Mutating a nanobody against a DUF4286 domain-containing protein from Bacteroidota

Target sequence: MIIYNVTVKVESDIADEWVSWMKKEHMPDLMTTGLFTDSRLCRLLEQDELEGRTYVAQYFCNSIDDYNRYISDHAQGMRDKGFARFGNKFIAFRTIMEIE

Starting nanobody, numbered sequentially along the chain: QVQLVESGGGLVQAGGSLRLSCAASGNIDDVYYMGWYRQTPGSQRELVATINMGKSEYAGNTNYVDSVKGRFTISGDNAKNTVYLQMSSLKPEDTAVYYCNLLMLDESTGIFKLYWGQGTQVTVSS

Predicted complex (target, then binder):
Amino acid sequence: MIIYNVTVKVESDIADEWVSWMKKEHMPDLMTTGLFTDSRLCRLLEQDELEGRTYVAQYFCNSIDDYNRYISDHAQGMRDKGFARFGNKFIAFRTIMEIE
Amino acid sequence: QVQLVESGGGLVQAGGSLRLSCAASGNIDDVYYMGWYRQTPGSQRELVATINMGKSEYAGNTNYVDSVKGRFTISGDNAKNTVYLQMSSLKPEDTAVYYCNLLMLDESTGIFKLYWGQGTQVTVSS
Repeated sequence: MIIYNVTVKVESDIADEWVSWMKKEHMPDLMTTGLFTDSRLCRLLEQDELEGRTYVAQYFCNSIDDYNRYISDHAQGMRDKGFARFGNKFIAFRTIMEIE
Repeated sequence: QVQLVESGGGLVQAGGSLRLSCAASGNIDDVYYMGWYRQTPGSQRELVATINMGKSEYAGNTNYVDSVKGRFTISGDNAKNTVYLQMSSLKPEDTAVYYCNLLMLDESTGIFKLYWGQGTQVTVSS
């Protein structure tokens, strides 16, 4: 089991709108690629929030091959949608993890 | 906990029509999307069509892969948690196992989960 883990720092003035967009549109868009089995959005606690809020979106894959398909076929389009909506008001850091 | 059952597959001649159905049962909560995907042996599973089954302003919105536009129509029945695929002007290249899926939000945990059916064979002969 693979986790596509996206840590996002979001400027405070757009954070509520960004969370709403994530849950209503963006996360469902990723899920409908058929490459992820589950996803969730968490707020990262115990962080300095003076420069924004930090969230973690986790997308679960059955295999590294499904992740590689997502990166190859969909990821750029999904990143373009985020930039078109919010510009540089959020910054994403991406990691890939395997469940031991 | 959630089961998806596809039906309506079979053998049909090129130019013919089929109607696929997929019914979801079990512990159903907030359904966001249902869709159809297809797969041939040795190939990756391909998106065919999706429909927004939710309650937002996007409800009823559909999406299709280019190769089926104008030939296939997806529709949904929210009351029955059922999705249909009307397939017309069928071609041999439409031959595949067709899978239904459902995207659900579990409101108690905040987790999106994708459920798959077992698939139904569609065979289009020339």

All structures and outcomes described here were computed, and none was measured.

1. The first trial made F112E in CDR3 of the starting nanobody, the initial parent sequence. Phe112 had rested against the target's Lys23, Met27, Pro28 and Met31, with a backbone hydrogen bond to its Ser39. The predicted interaction was greatly weakened, and the parent was kept. No reliable binding pose emerged, probably because this design depended on the ring's contact with a largely nonpolar patch.

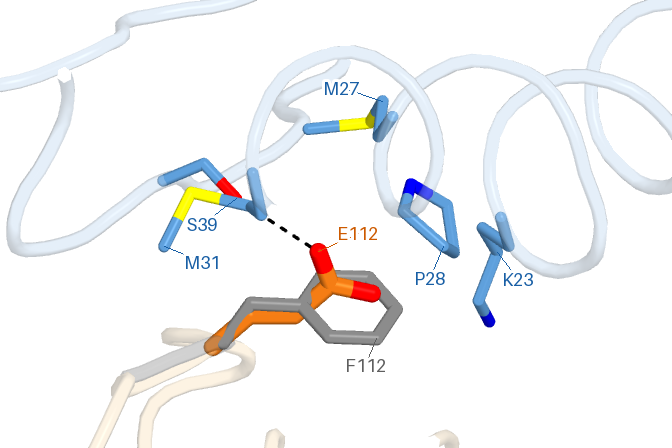
F112E near the target's Met27, Pro28 and Met31, with the old side chain gray, the new one orange and target residues blue. In every panel, a dashed line is a polar contact in that particular model; some don't hold up in repeat predictions, and the text doesn't count them.

2. G110Y, I111Q and F112Q changed the same ring and two CDR3 neighbors that only grazed the target around Ser39 and Arg40. The prediction was strongly unfavorable. The nanobody found no dependable placement, perhaps again for want of the ring, though the three effects could not be separated.

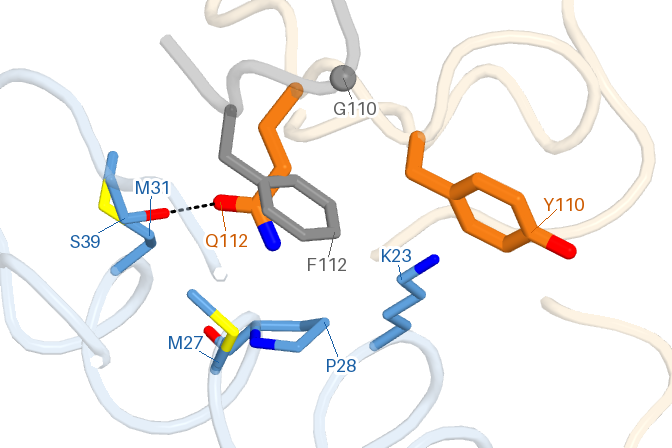
F112Q and G110Y with the target's Met27, Pro28 and Met31.

3. Y32G removed a CDR1 contact with the target's Pro28, while I111F enlarged a residue that brushed its Asp38, Ser39 and Arg40. Predicted binding was impaired. Phe111 lay against the target's Ser39, Arg40 and Phe60, but Gly32 made no lasting contact and the binder's Leu114 lost the target's Gly34. The losses apparently outweighed the gain.

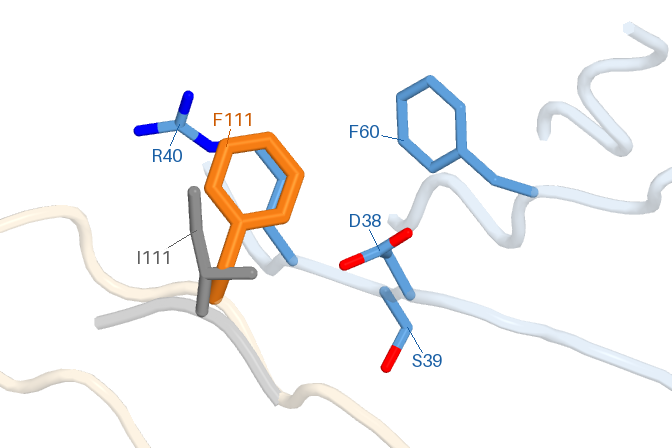
I111F with the target's Ser39, Arg40 and Phe60.

4. G110E was paired with L114Y. Gly110 had been peripheral, whereas Leu114 in CDR3 touched the target's Gly34 and Thr37 and shared a backbone hydrogen bond with the latter. The target was predicted to be held far more weakly. No convincing complex formed. Tyrosine may have been too bulky so near the target's backbone, or glutamate may have disturbed the loop.

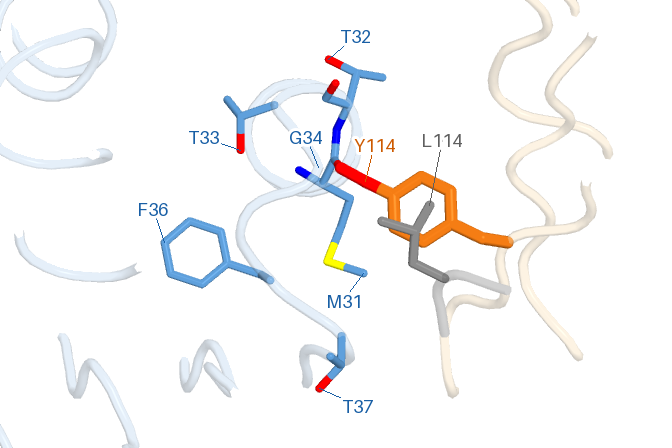
L114Y with the target's Gly34, Phe36 and Thr37.

5. L103S and I111G shortened two CDR3 side chains, of which Leu103 had the firmer contacts, on the target's Pro28 and Met31. The computed consequence was much worse binding, with no settled pose. Serine probably covered too little of this nonpolar surface, although Gly111 could also have loosened the loop.

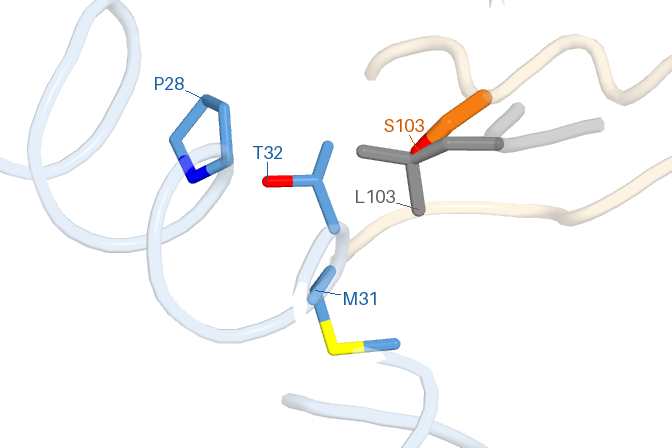
L103S with the target's Pro28, Met31 and Thr32.

6. G110F, F112S and L114T altered the peripheral glycine and both CDR3 residues that formed backbone bonds with the target's strand at Thr37 and Ser39. The variant was predicted to bind far worse and could not be placed reliably. Shrinking two side chains at once may have removed more contact than Phe110 could replace.

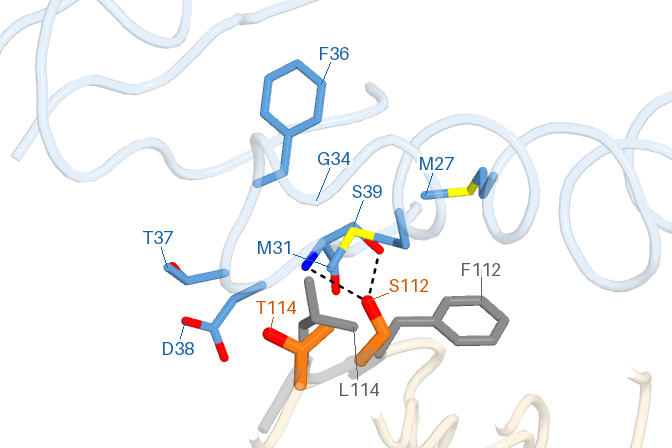
F112S and L114T with the target's Met31, Thr37 and Ser39.

7. L105R changed a CDR3 residue with no persistent target contact. The predicted interaction was strengthened, and this variant became the parent sequence. Arg105 sat near the target's Lys23, where like charges would ordinarily repel, so the contacts did not explain the gain.

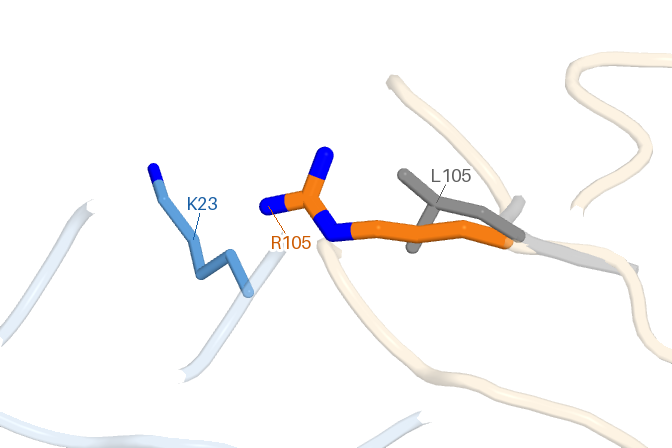
L105R with the target's Lys23.

8. D106N and F112L were tried together in CDR3. Asp106 had no regular partner, and Phe112 now lay on the target's Lys23, Met27 and Pro28. The prediction was unfavorable. Leu112 traded the target's Lys23 for Met31, the binder's Arg105 bonded to the Lys23 backbone, and its Tyr32 reached the target's Lys24. Asn106 stayed clear of the target, and these contacts gave no evident reason for the decline.

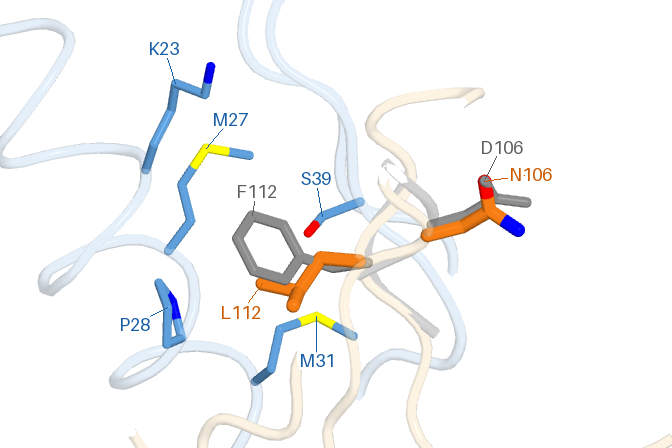
F112L and D106N with the target's Lys23, Met27 and Met31.

9. R105N replaced the arginine near the target's Lys23, and F112L again replaced the neighboring ring. Predicted binding was severely impaired. Asn105 made no sustained contact, while Leu112 kept the backbone bond and touched only the target's Met27 and Pro28. Comparison with the previous trial suggested that the long arginine was useful.

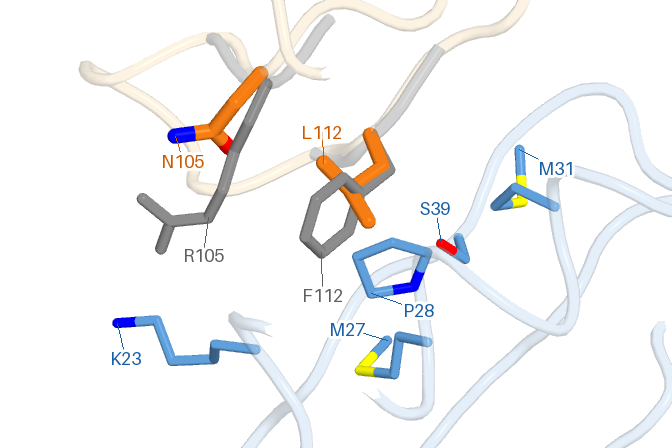
F112L and R105N with the target's Lys23, Met27 and Pro28.

10. Y32K and Y33L in CDR1 were joined by T50S in CDR2. Tyr32 had touched the target's Pro28, and Tyr33 and Thr50 its Thr32. The modelled hold on the target became far weaker, with no trustworthy pose. Disturbing three contacts on one helix may have been too much, but no single mutation could be blamed.

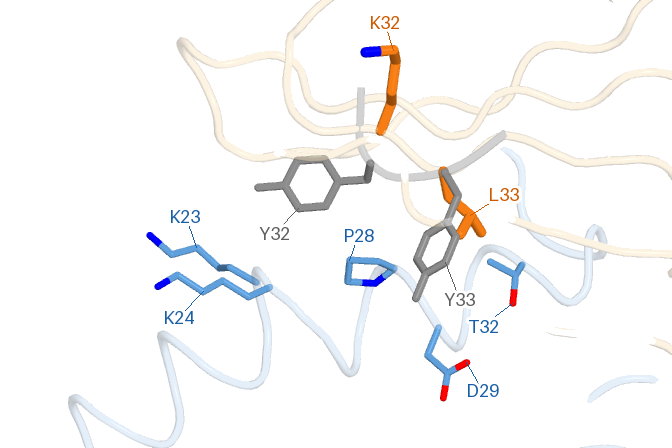
Y33L and Y32K, laid onto the earlier design's pose, with the target's Pro28 and Thr32.

11. Y32L, F112L and L114N changed residues resting, respectively, on the target's Pro28, its Lys23, Met27 and Pro28, and its Gly34. Computed binding improved, and all three entered the parent sequence. Leu32 kept its contact, Leu112 covered the target's Met27, Pro28 and Met31, and Arg105 bonded to the target's Lys23 backbone. Asn114 retained the bond to the target's Thr37 and added hydrogen bonds to the backbone of its Met31 and Phe36. A small amide suits exposed backbone groups, which plausibly helped, although its effect was not isolated.

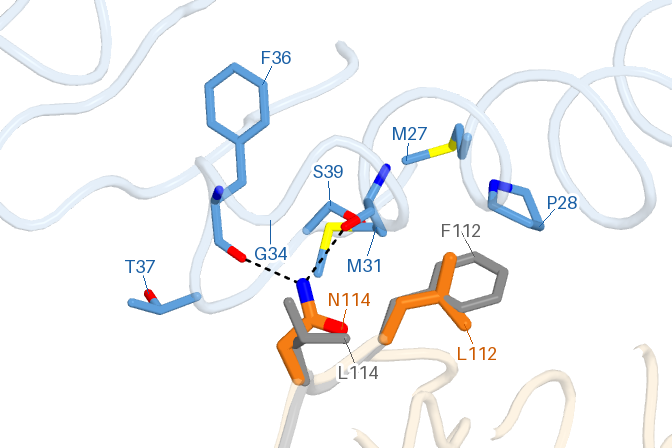
F112L and L114N with the target's Met31, Phe36 and Thr37.

12. Y58R replaced a CDR2 tyrosine that touched and hydrogen-bonded to the target's Glu25, and K113R replaced a CDR3 lysine lying against its Asp38. The variant was predicted to bind better and became the parent sequence. Arg58 stayed against Glu25 and formed a salt bridge with the target's Asp29, while Arg113 formed one with Asp38. Arginine's reach and broad charged tip probably suited these acidic sites, though either mutation could have supplied the gain.

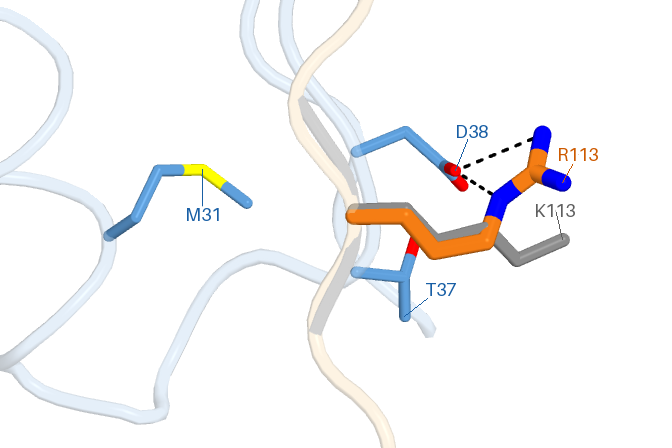
K113R with the target's Thr37 and Asp38.

13. N52D, E57P and R58N all fell in CDR2, where only Arg58 of the three had engaged the target, at Glu25 and Asp29. The predicted interaction was greatly weakened. None of the new residues held a contact. Losing the salt bridge was a likely cause, and proline may also have reshaped the loop.

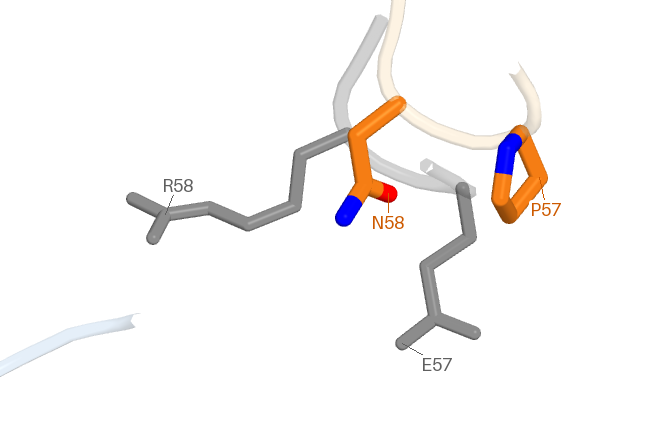
R58N and E57P, with the old binder laid onto the new pose and no target residue close enough to draw.

14. L112F and N114L restored two starting residues, replacing the leucine on the target's Met27, Pro28 and Met31 and the asparagine bonded to its backbone. The prediction was unfavorable. Both bonds to the target's strand survived, and Phe112 gained its Lys23 and Ser39 while leaving Met31. However, the hydrogen bonds from the side chain at 114 and from Arg105 disappeared, suggesting that Leu112 and Asn114 worked better as a pair.

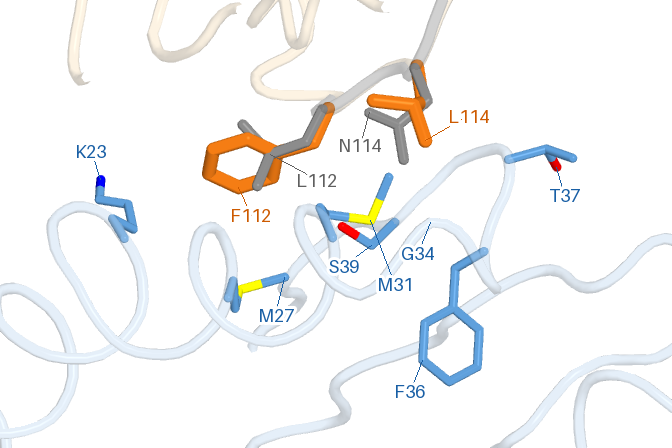
L112F and N114L with the target's Met31, Gly34 and Phe36.

15. L103Y alone changed the leucine lying on the target's Pro28 and Met31. Predicted binding was severely impaired, and no credible pose remained. Together with the serine variant, this suggested a snug site suited to a medium-sized nonpolar side chain.

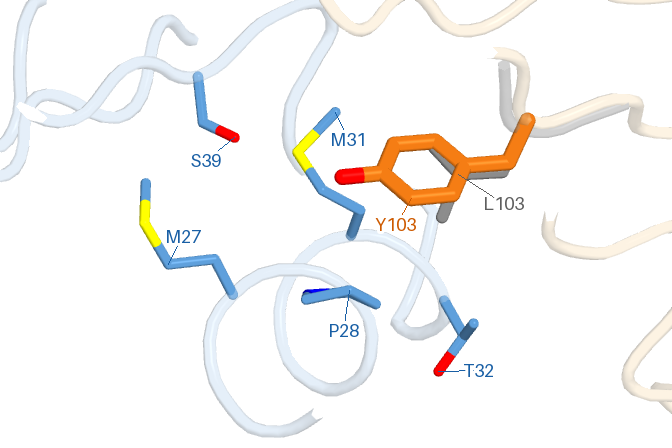
L103Y, laid onto the earlier design's pose, with the target's Pro28 and Met31.

16. R105Q replaced the arginine bonded to the target's Lys23 backbone, and L112Y enlarged the leucine on its Met27, Pro28 and Met31. The target was expected to be held more weakly. Tyr112 kept those contacts and took over the bond to Lys23, while Gln105 had no stable partner. The tyrosine apparently did not make up for the arginine.

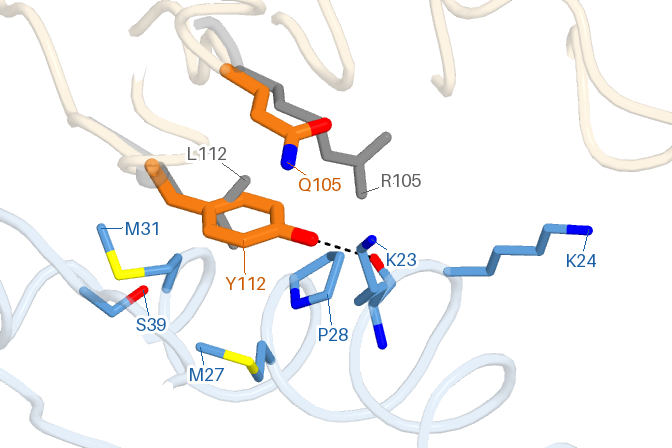
L112Y and R105Q with the target's Lys23, Met27 and Met31.

17. Y33N, L112A and R113D changed the tyrosine on the target's Thr32, the leucine on its nonpolar patch and the arginine paired with its Asp38. The computed result was much worse binding, without a reliable pose. Asp113 would have faced a like charge, a plausible cause alongside the two smaller side chains.

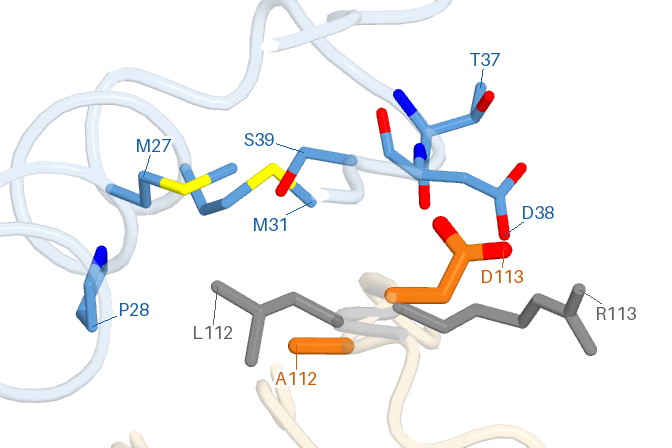
L112A and R113D, laid onto the earlier design's pose, with the target's Met31 and Asp38.

18. I111N, R113E and N114M altered a marginal contact, the salt bridge to the target's Asp38 and the hydrogen bonds to its Met31 and Phe36. The variant was predicted to bind far worse and had no well-defined placement. Charge reversal at 113 may again have caused repulsion, and methionine could not donate asparagine's hydrogen bonds.

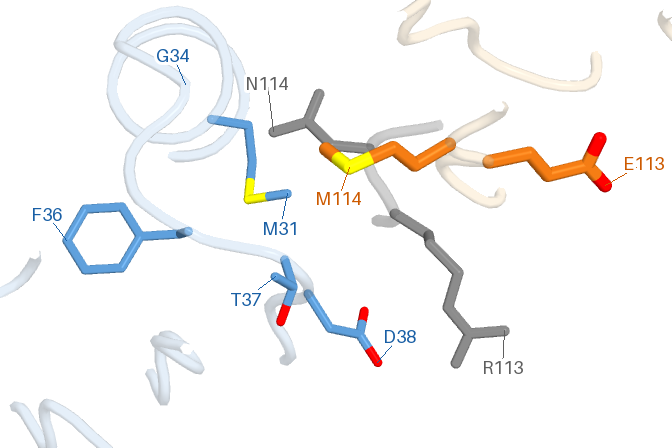
N114M and R113E with the target's Met31, Phe36 and Asp38.

19. Y33G removed the ring on the target's Thr32, and L112D put a charge where leucine had touched its Met27, Pro28 and Met31. The predicted interaction was roughly preserved, and the parent sequence was kept. Gly33 lost contact and Asp112 retained only its backbone bond to the target's Ser39. Meanwhile, the binder's Thr50, Arg105 and Ile111 settled against the target's Thr32, Lys23 and Arg40, respectively. These contacts and the polar bonds acquired since the first trial may have made the side chain at 112 less essential.

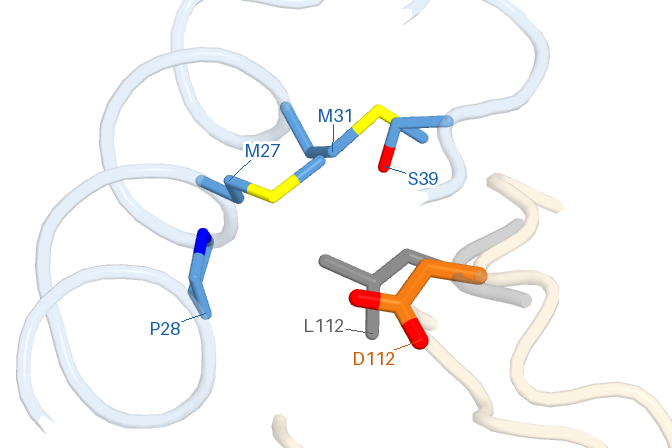
L112D with the target's Met27, Pro28, Met31 and Ser39.

The best design came from trial 12 and carried Y32L, Y58R, L105R, F112L, K113R and L114N. It was predicted to bind far better than the starting nanobody, with a confidently modelled interface.

Final sequence: QVQLVESGGGLVQAGGSLRLSCAASGNIDDVLYMGWYRQTPGSQRELVATINMGKSERAGNTNYVDSVKGRFTISGDNAKNTVYLQMSSLKPEDTAVYYCNLLMRDESTGILRNYWGQGTQVTVSS

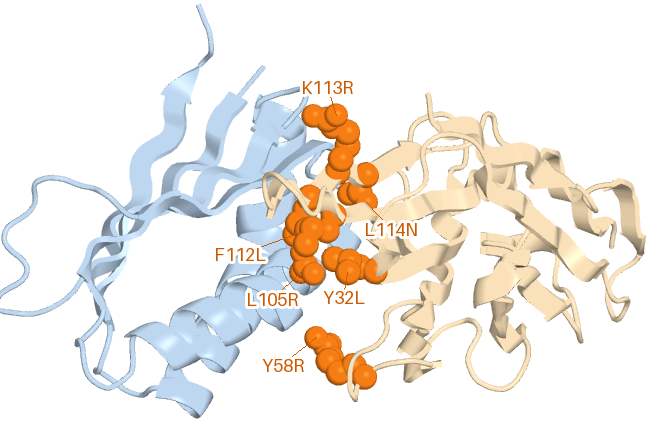
The final complex, with the target pale blue, the binder pale orange and side chains differing from the start as orange spheres.

The predictions favored a CDR3 joined backbone to backbone with the target's Thr37 and Ser39, through binder positions 114 and 112. Beside this pairing, the target's Met27, Pro28 and Met31 were covered by leucines at binder positions 32, 103 and 112. Position 103 appeared to need leucine's size and nonpolar character. Position 112 depended on context, since glutamate was very costly in the starting design, whereas aspartate with Y33G was tolerated later.

Around that patch, the predictions favored Asn114 for the target's exposed backbone, Arg105 near its Lys23, and Arg58 and Arg113 opposite its Asp29 and Asp38. Of these, only Arg105 was introduced alone. The framework residues Tyr37, Gln44 and Trp116 met the target's Thr32, Arg69 and Gly34, respectively, but were never varied. The changes to avoid, mostly judged from combined mutations, were acids at 113, short or neutral replacements for Arg58 and Arg105, and aromatic bulk at 103 or 114.